# Nanobody mutations against a DUF2922 domain-containing protein

The target, a DUF2922 domain-containing protein from Eubacteriales: MAESKKLVLVFKNSIGKEVTFTIEDPKDALTEAEIKAAMDLIVEKNIFKKNNYDLVEAVEARIVNTQTQEYDLVV

The starting nanobody, numbered sequentially along its chain: QVQLQESGGGLVQAGGSLRLSCAASGQTSDIGIMGWFRQAPGKEREFVALIIVVIGFRYYADSVQGRFTISRDNAETTVYLQMNSLKPEDTAVYYCAAETGFETPTSPSKFYWGQGTQVTVSS

Computed backbone of the complex, before any changes:
């Protein structure tokens, strides 16, 4: 069974649009508190300001787990 | 107090690769962001790449996207910059940087720089 894990972060920018970031293979055992602190850091430092509107609000975060079951079908 | 030590710079031909390392020591638990900047002669220091340490979020300047990869050692506060497909315009002194404020968000963050490591890409 193959698994993949993604961390999806959703923010709102200064013109009210949602901006989504996806982090592949996030750290194991990542806590809600750690995710919140990281999102607050992104908003507080405005590190993506180049040629874009500021991120002003953390909206949500989610972990997306994908499990793939492969079957070896000999025809 | 945080100390940053870069290594891995050198001379390489265009199309080649280098890997830079930055080891952080001291009171590193409050570091939220680590990254790399570079400064070519006669130019301003420019952003290259960053990583938000605890979640592994990586962000790159447009000029290096797809060629450079920032990463970290899970066991230590060491950050790497893998530089592939190097071009002469990548020639610069590369600086490691760290910004605090992760565990103490209400305190003013502190910004620390390494001494720099020279990367020279010959054509």
């Amino acid at each position: 069974m193959a698994e993949s894990k993604k961390l999806v972060l959703v923010f709102k920018n200064s013109i009210g649009k949602e901006v989504t970031f996806t982090i592949e293979d996030p750290k194991d055992a990542l806590t809600e508190a750690e995710i919140k602190a990281a999102m607050d850091l992104i908003v507080e430092k405005n590190i993506f300001k180049k040629n874009n509107y500021d991120l002003v609000e953390a909206v949500e975060a989610r972990i997306v787990n994908t499990q793939t079951q492969e079957y070896d079908l000999v025809v | 107090q945080v100390q940053l030590q870069e290594s891995g710079g050198g001379l390489v031909q265009a199309g080649g690769s280098l890997r830079l390392s930055c080891a952080a020591s001291g009171q590193t638990s409050d570091i939220g962001i680590m990254g790399w900047f570079r400064q070519a002669p006669g130019k301003e220091r420019e952003f290259v790449a960053l990583i938000i340490v605890v979640i592994g979020f990586r962000y790159y300047a447009d000029s290096v996207q797809g060629r450079f990869t920032i990463s970290r050692d899970n066991a230590e506060t060491t950050v790497y910059l893998q530089m592939n497909s190097l071009k002469p315009e990548d020639t610069a002194v590369y600086y490691c940087a760290a910004e605090t404020g992760f565990e103490t968000p209400t305190s003013p963050s502190k910004f620390y720089w390494g001494q720099g490591t020279q990367v020279t890409v010959s054509s």

All structures and binding outcomes here are computed predictions, and none comes from an assay.

## Design 1: V54I, I55G, G56Y

Q: Would V54I, I55G and G56Y in the binder's CDR2 make a stronger or a weaker predicted candidate?

A: Weaker, it seems. The mutations enlarge position 54, strip the side chain from 55 and put a ring in place of a flexible glycine at 56. Neither this variant nor the start settles into a reliable pose, so contacts cannot explain the decline. The start remains the working design.

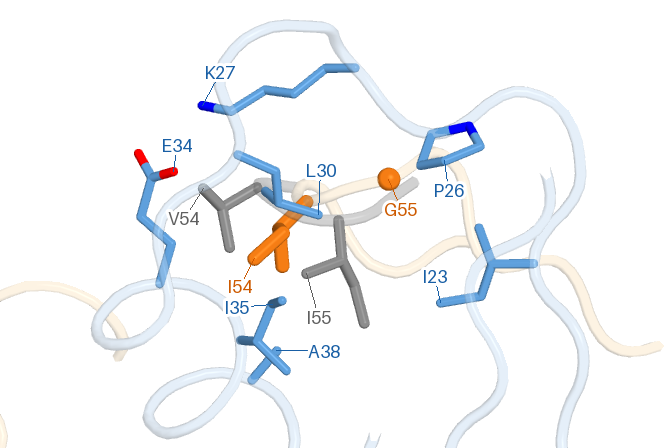
I55G and V54I near target I23, L30, E34 and A38, with old side chains in gray, new ones in orange and target residues in blue. Here and below, any dashes link polar atoms that lie close in one sampled model; the text follows the consensus of the predictions, so the two can differ.

## Design 2: Y59F, E99Y

Q: Do Y59F in CDR2 and E99Y in CDR3 help, hurt or leave predicted binding alone?

A: They hurt. One removes a hydroxyl, and the other trades a negative charge for an aromatic ring. With the placement on the target still uncertain, we cannot blame either, and both are dropped.

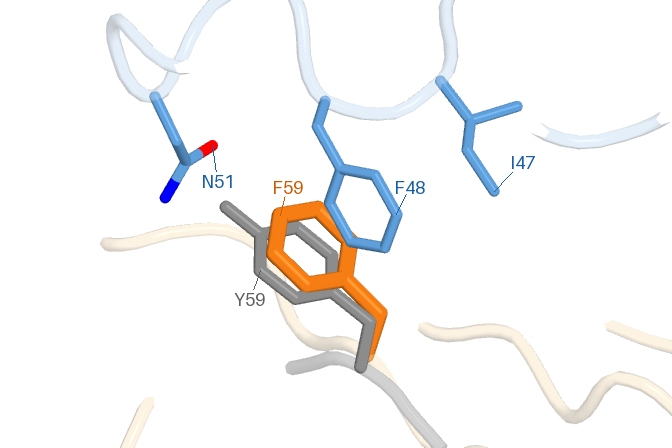
Y59F with target I47, F48 and N51.

## Design 3: I52Y

Q: Is the I52Y variant predicted to bind more strongly?

A: No, it appears to bind more weakly. This CDR2 position may prefer a compact aliphatic side chain to a large ring with a polar tip, though there is no trustworthy pose to show it. I52 stays.

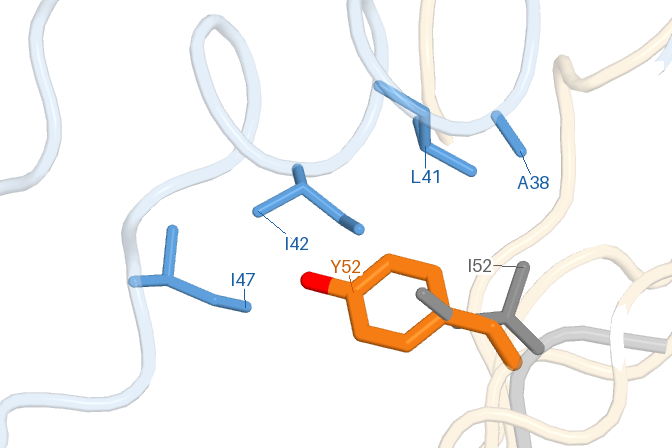
I52Y with target A38, L41, I42 and I47.

## Design 4: L50I, Y59H, S109Y

Q: What would you anticipate from L50I and Y59H in CDR2, with S109Y in CDR3?

A: Essentially no change in predicted binding, although a pose does emerge. The binder's I50 rests against target I47. H59 lies against target I47 and F48 and hydrogen-bonds to the I47 backbone, while Y109 only grazes target K45. These plausible contacts bring no advantage, so we keep the start.

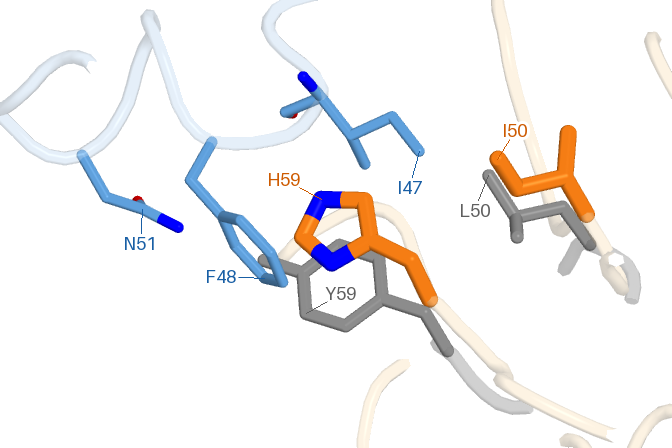
Y59H and L50I with target I47, F48 and N51.

## Design 5: I55K, Y59W, F102P

Q: How would you summarise the effect of I55K and Y59W in CDR2, with F102P in CDR3?

A: Reduced binding is predicted. A hydrophobic side chain becomes charged, a ring grows, and proline restricts the CDR3 backbone. Any of these could be costly, but no dependable pose tells us which. None is kept.

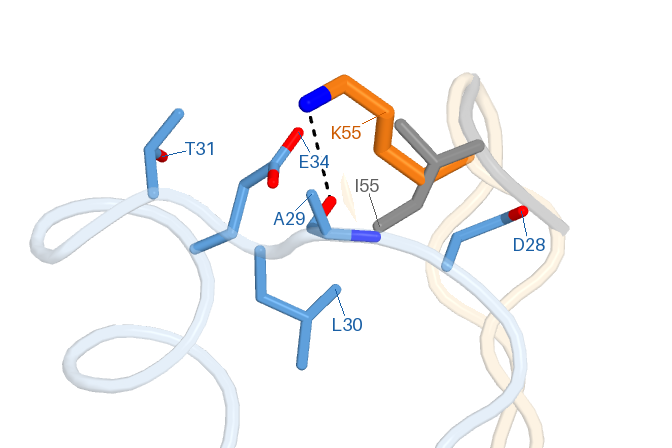
I55K near target D28, L30 and E34, with the old binder laid onto the new pose.

## Design 6: Y59H

Q: Would Y59H alone make a stronger or a weaker predicted candidate?

A: Neither; it seems equivalent. The smaller, more polar ring is tolerated in CDR2, but the binder's placement stays unresolved. Histidine by itself therefore does not reproduce the pose of design 4, and we keep Y59.

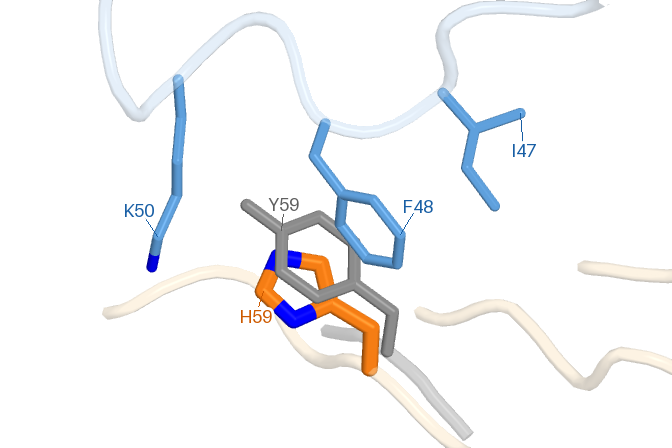
Y59H with target I47, F48 and K50.

## Design 7: L50W, F57V, E99N

Q: How do you rate L50W and F57V in CDR2, with E99N in CDR3?

A: They are predicted to hurt. Bulk is added at 50 and removed at 57, and position 99 loses its charge. There are no reliable contacts to separate these effects, and the start stands.

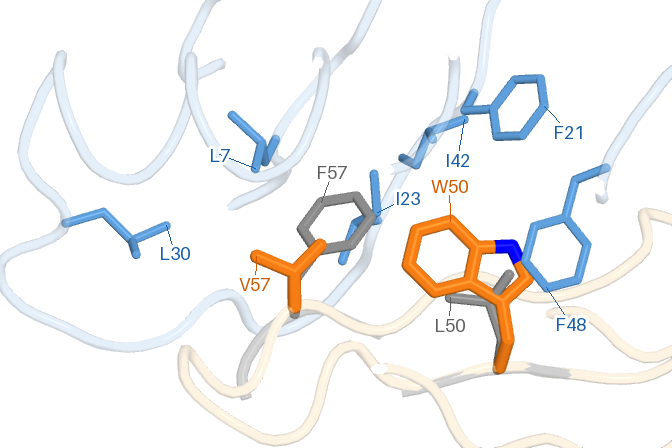
F57V and L50W near target F21, I23, I42 and F48, with the old binder laid onto the new pose.

## Design 8: E99Y, F102Y

Q: Are E99Y and F102Y, both in CDR3, predicted to strengthen binding?

A: No, binding appears weaker, again without a settled pose. Like design 2, this variant replaces the acid at 99 with tyrosine. That is suggestive, but the added hydroxyl at 102 could also matter. Both are discarded.

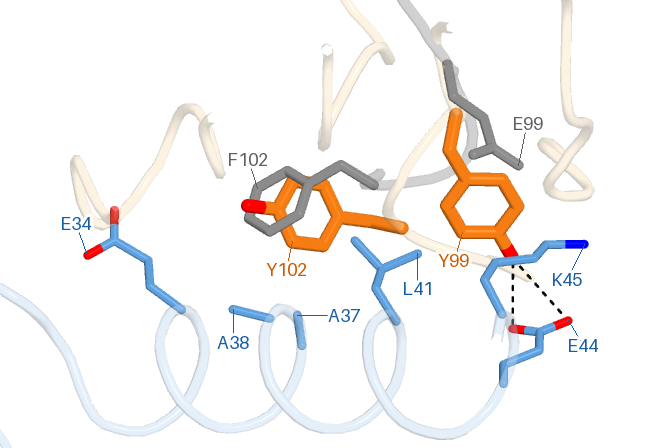
F102Y and E99Y with target A38, L41, E44 and K45.

## Design 9: L50I, Y59M, E99Y

Q: What would you expect from L50I and Y59M in CDR2, with E99Y in CDR3?

A: A predicted decline, which contacts cannot explain because the pose is uncertain. L50I was part of a neutral combination earlier, so suspicion leans toward the flexible methionine at 59 or the lost charge at 99. We stay with the start.

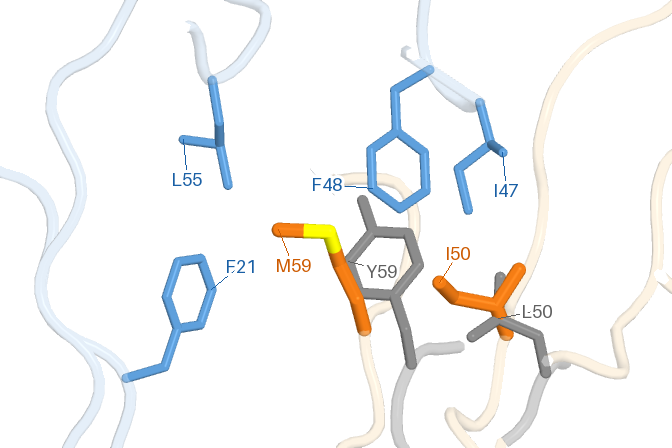
Y59M and L50I with target F21, I47 and F48.

## Design 10: Y59I, E99W, S109Y

Q: What is the consequence of Y59I in CDR2, with E99W and S109Y in CDR3?

A: Reduced predicted binding, with no convincing pose, so these are dropped too. Every design that has removed the acid at 99 has fared worse, though each has carried other mutations as well.

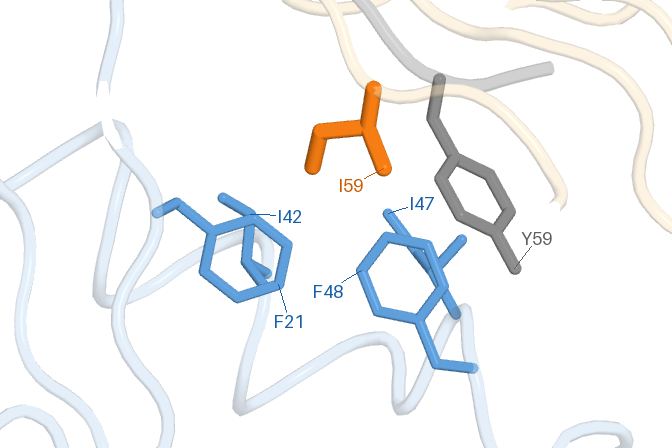
Y59I with target F21, I42, I47 and F48.

## Design 11: E99D, K110F

Q: Would E99D and K110F in CDR3 make a stronger or a weaker predicted candidate?

A: Stronger, it seems. Where the start has no clear pose, this binder has one, with D99 forming a salt bridge to K45 on a target helix. F110 just brushes the same lysine.

Aspartate keeps glutamate's charge on a shorter side chain, which may position it better. Removing the binder's K110 may also ease repulsion near target K45. We cannot divide the credit, and both mutations enter the working design.

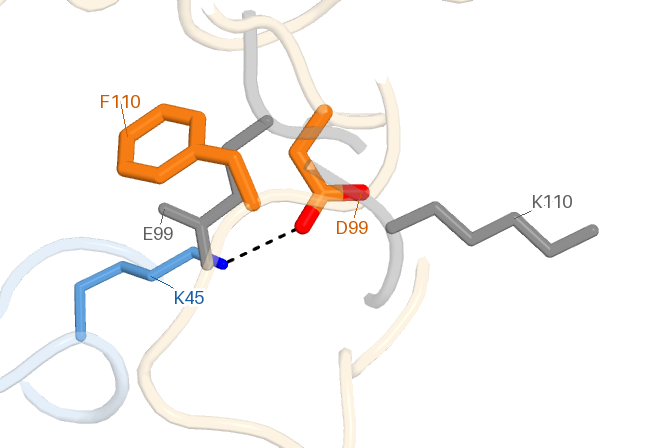
E99D and K110F with target K45.

## Design 12: G32V

Q: Does G32V in CDR1 help, hurt or make no difference?

A: It is predicted to help. Glycine hardly reaches L41 on the target helix, whereas valine packs against it, probably covering hydrophobic surface that glycine leaves open. The effect also extends to CDR3, where the binder's S107 now contacts target K45 and N46 and hydrogen-bonds to the K45 backbone. This mutation comes alone, so it earns the credit, and we carry it forward.

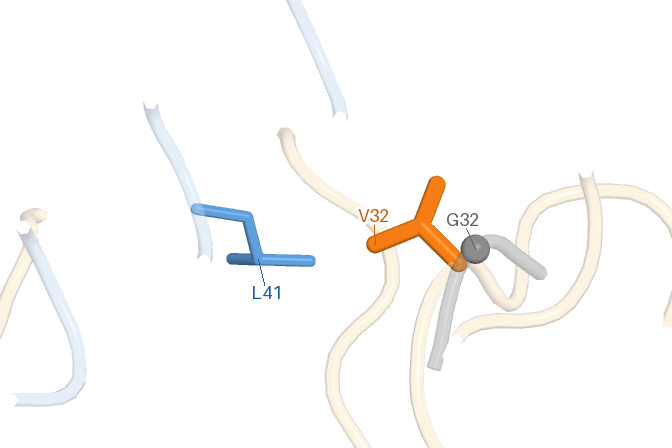
G32V with target L41.

## Design 13: V53T, F57Y, Y59F

Q: Is a variant with V53T, F57Y and Y59F, all in CDR2, predicted to bind more strongly?

A: No, it appears to bind more weakly. Position 53 makes no consistent target contact as either residue. The binder's F57 sits among target F21, I23, I42 and F48, and tyrosine there loses I42. At 59, phenylalanine still meets target F48 but lacks tyrosine's hydrogen bond to the K49 backbone. Elsewhere, the binder's I52 shifts from target A38 to F48, and S107 loses its hold on target K45.

A reasonable inference is that a hydroxyl has been added in a greasy patch and removed where it had a partner. The working design is unchanged.

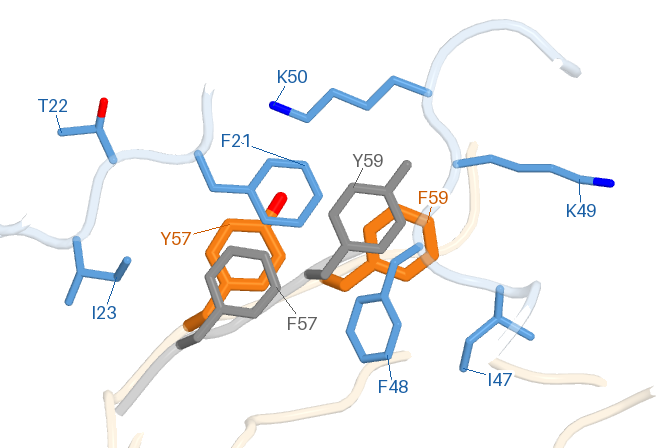
F57Y and Y59F with target F21, I23, F48 and K49.

## Design 14: F57L, T104R, P108Q

Q: What would you anticipate from F57L in CDR2, with T104R and P108Q in CDR3?

A: A predicted improvement. L57 gives up target F48 but keeps F21, I23 and I42, and remains wholly hydrophobic. T104 barely reaches target E44, while the longer, positive R104 lies against it and forms a salt bridge. P108 only skims target K45 and I47, whereas Q108 packs against I47, as F110 now does too.

The binder's I52 and S107 change contacts just as in design 13, so those shifts alone are unlikely to explain that decline. The new salt bridge is an attractive reason for the gain, but it is not tested separately. All three mutations are kept.

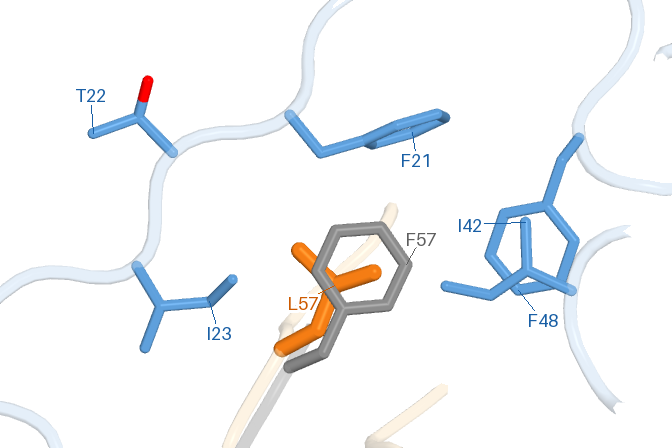
F57L with target F21, I23, I42 and F48.

## Design 15: P105V, T106V, S107G

Q: How would you summarise P105V, T106V and S107G in CDR3?

A: Enhanced binding is predicted. The old residues make only glancing contact around target E44 and K45. Now the backbone of V105 hydrogen-bonds to K45, V106 rests on E44, and G107 makes a backbone-to-backbone hydrogen bond with E44. The binder's Q108 also gains a hydrogen bond to the backbone of target N46.

Proline has no backbone NH to donate, and glycine can take angles that other residues resist. Together the changes may let CDR3 fit around the end of the target helix. All three join the working design.

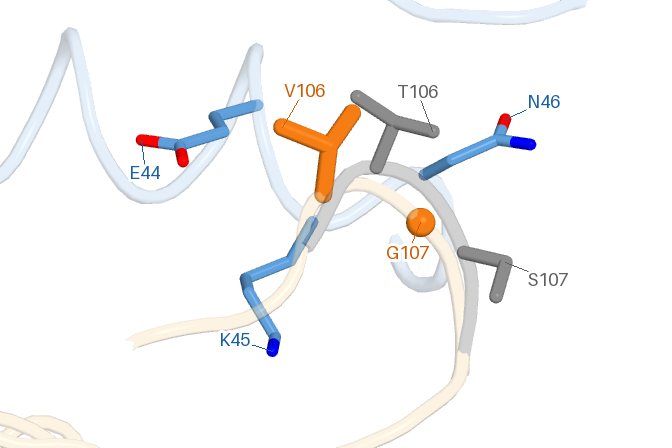
S107G and T106V with target E44, K45 and N46.

## Design 16: D99V

Q: Would D99V in CDR3 make a stronger or a weaker predicted candidate?

A: Far weaker, it seems. Valine cannot replace aspartate's salt bridge to target K45, and the binder no longer has a reliable pose. This single mutation suggests that the charge pair anchors the interface. It also fits the earlier declines with tyrosine, asparagine and tryptophan at 99. D99 stays.

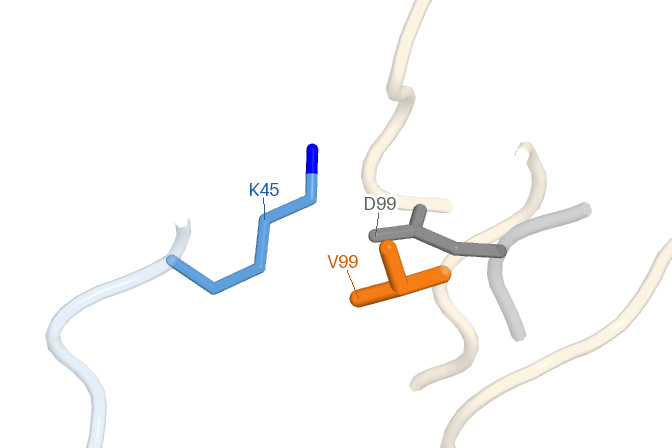
D99V with target K45.

## Design 17: Y59T, G107E, Q108W

Q: How do you rate Y59T in CDR2, with G107E and Q108W in CDR3?

A: They are predicted to hurt badly. The short T59 keeps target F48 but loses I47 and the hydrogen bond to the K49 backbone. E107 loses glycine's backbone bond with target E44 and makes only marginal contacts. W108 still meets target I47, without glutamine's hydrogen bonds to the K45 and N46 backbone.

The damage spreads, as the binder's R104 loses target L41 and its salt bridge to E44, and V105 loses its bond to K45. An acid at 107, close to target E44, may disturb the loop, but no mutation is isolated. None is kept.

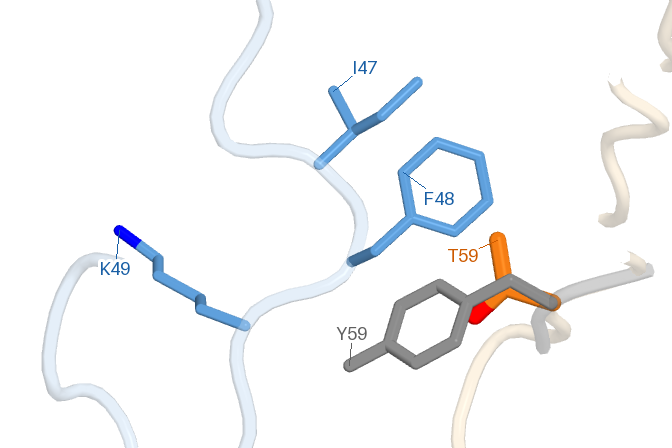
Y59T with target I47, F48 and K49.

## Design 18: Q108G

Q: Is the Q108G variant, altered in CDR3, predicted to bind more strongly?

A: No, it appears comparable. Glycine gives up the hydrogen bonds to the target's K45 and N46 backbone and only brushes N46 and I47, so the contacts do not explain the tie. Glutamine's interactions seem dispensable, and their loss alone probably does not account for design 17. The working design keeps Q108.

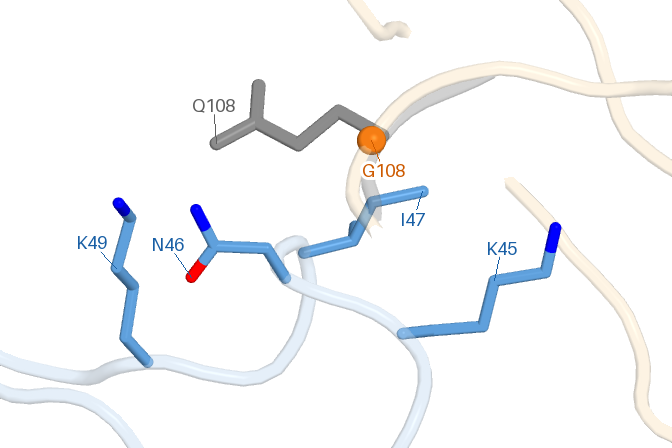
Q108G with target K45, N46, I47 and K49.

## What this target wants from a binder

The best overall is design 15: QVQLQESGGGLVQAGGSLRLSCAASGQTSDIVIMGWFRQAPGKEREFVALIIVVIGLRYYADSVQGRFTISRDNAETTVYLQMNSLKPEDTAVYYCAADTGFERVVGQSFFYWGQGTQVTVSS

It carries G32V, F57L, E99D, T104R, P105V, T106V, S107G, P108Q and K110F. Its predicted binding is far better than the start's, and its modelled interface is moderately confident.

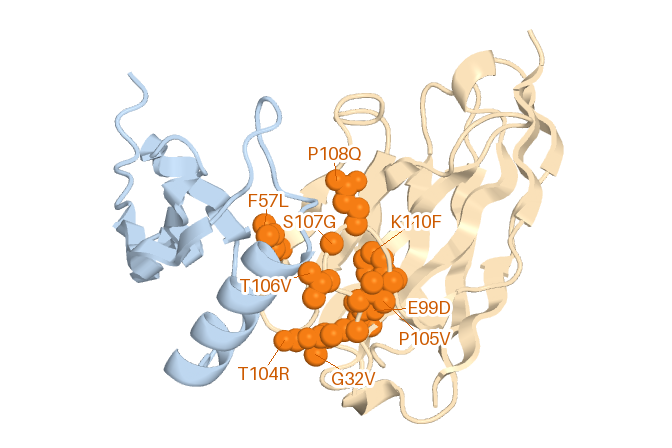
The whole final complex, with the target in pale blue, the binder in pale orange and side chains that differ from the start as orange spheres.

The predictions favor complementary charges on the target helix. The clearest case is aspartate at binder position 99, facing target K45. Arginine at 104, facing target E44, is also favored, though it arrived with other mutations.

They also favor hydrophobic side chains along the target's nonpolar surface. Valine at 32 covers target L41, beside the binder's I33. In the final model, L57 meets target F21, I23, I42 and F48, the binder's I52 meets I42 and F48, and I55 reaches L7, L30 and A38. The binder's F47, L50 and Y59 gather around target I47, with the tyrosine also bonding to the K49 backbone.

In CDR3, the favored loop offers backbone hydrogen bonds to target E44 and K45, with valines at 105 and 106 and glycine at 107. Position 108 accepts either glutamine or glycine.

Above all, the predictions argue against removing the acid at 99. They also disfavor tyrosine at 52 and, less certainly because these came in combinations, a hydroxyl at 57, a short or purely nonpolar side chain at 59, and glutamate at 107.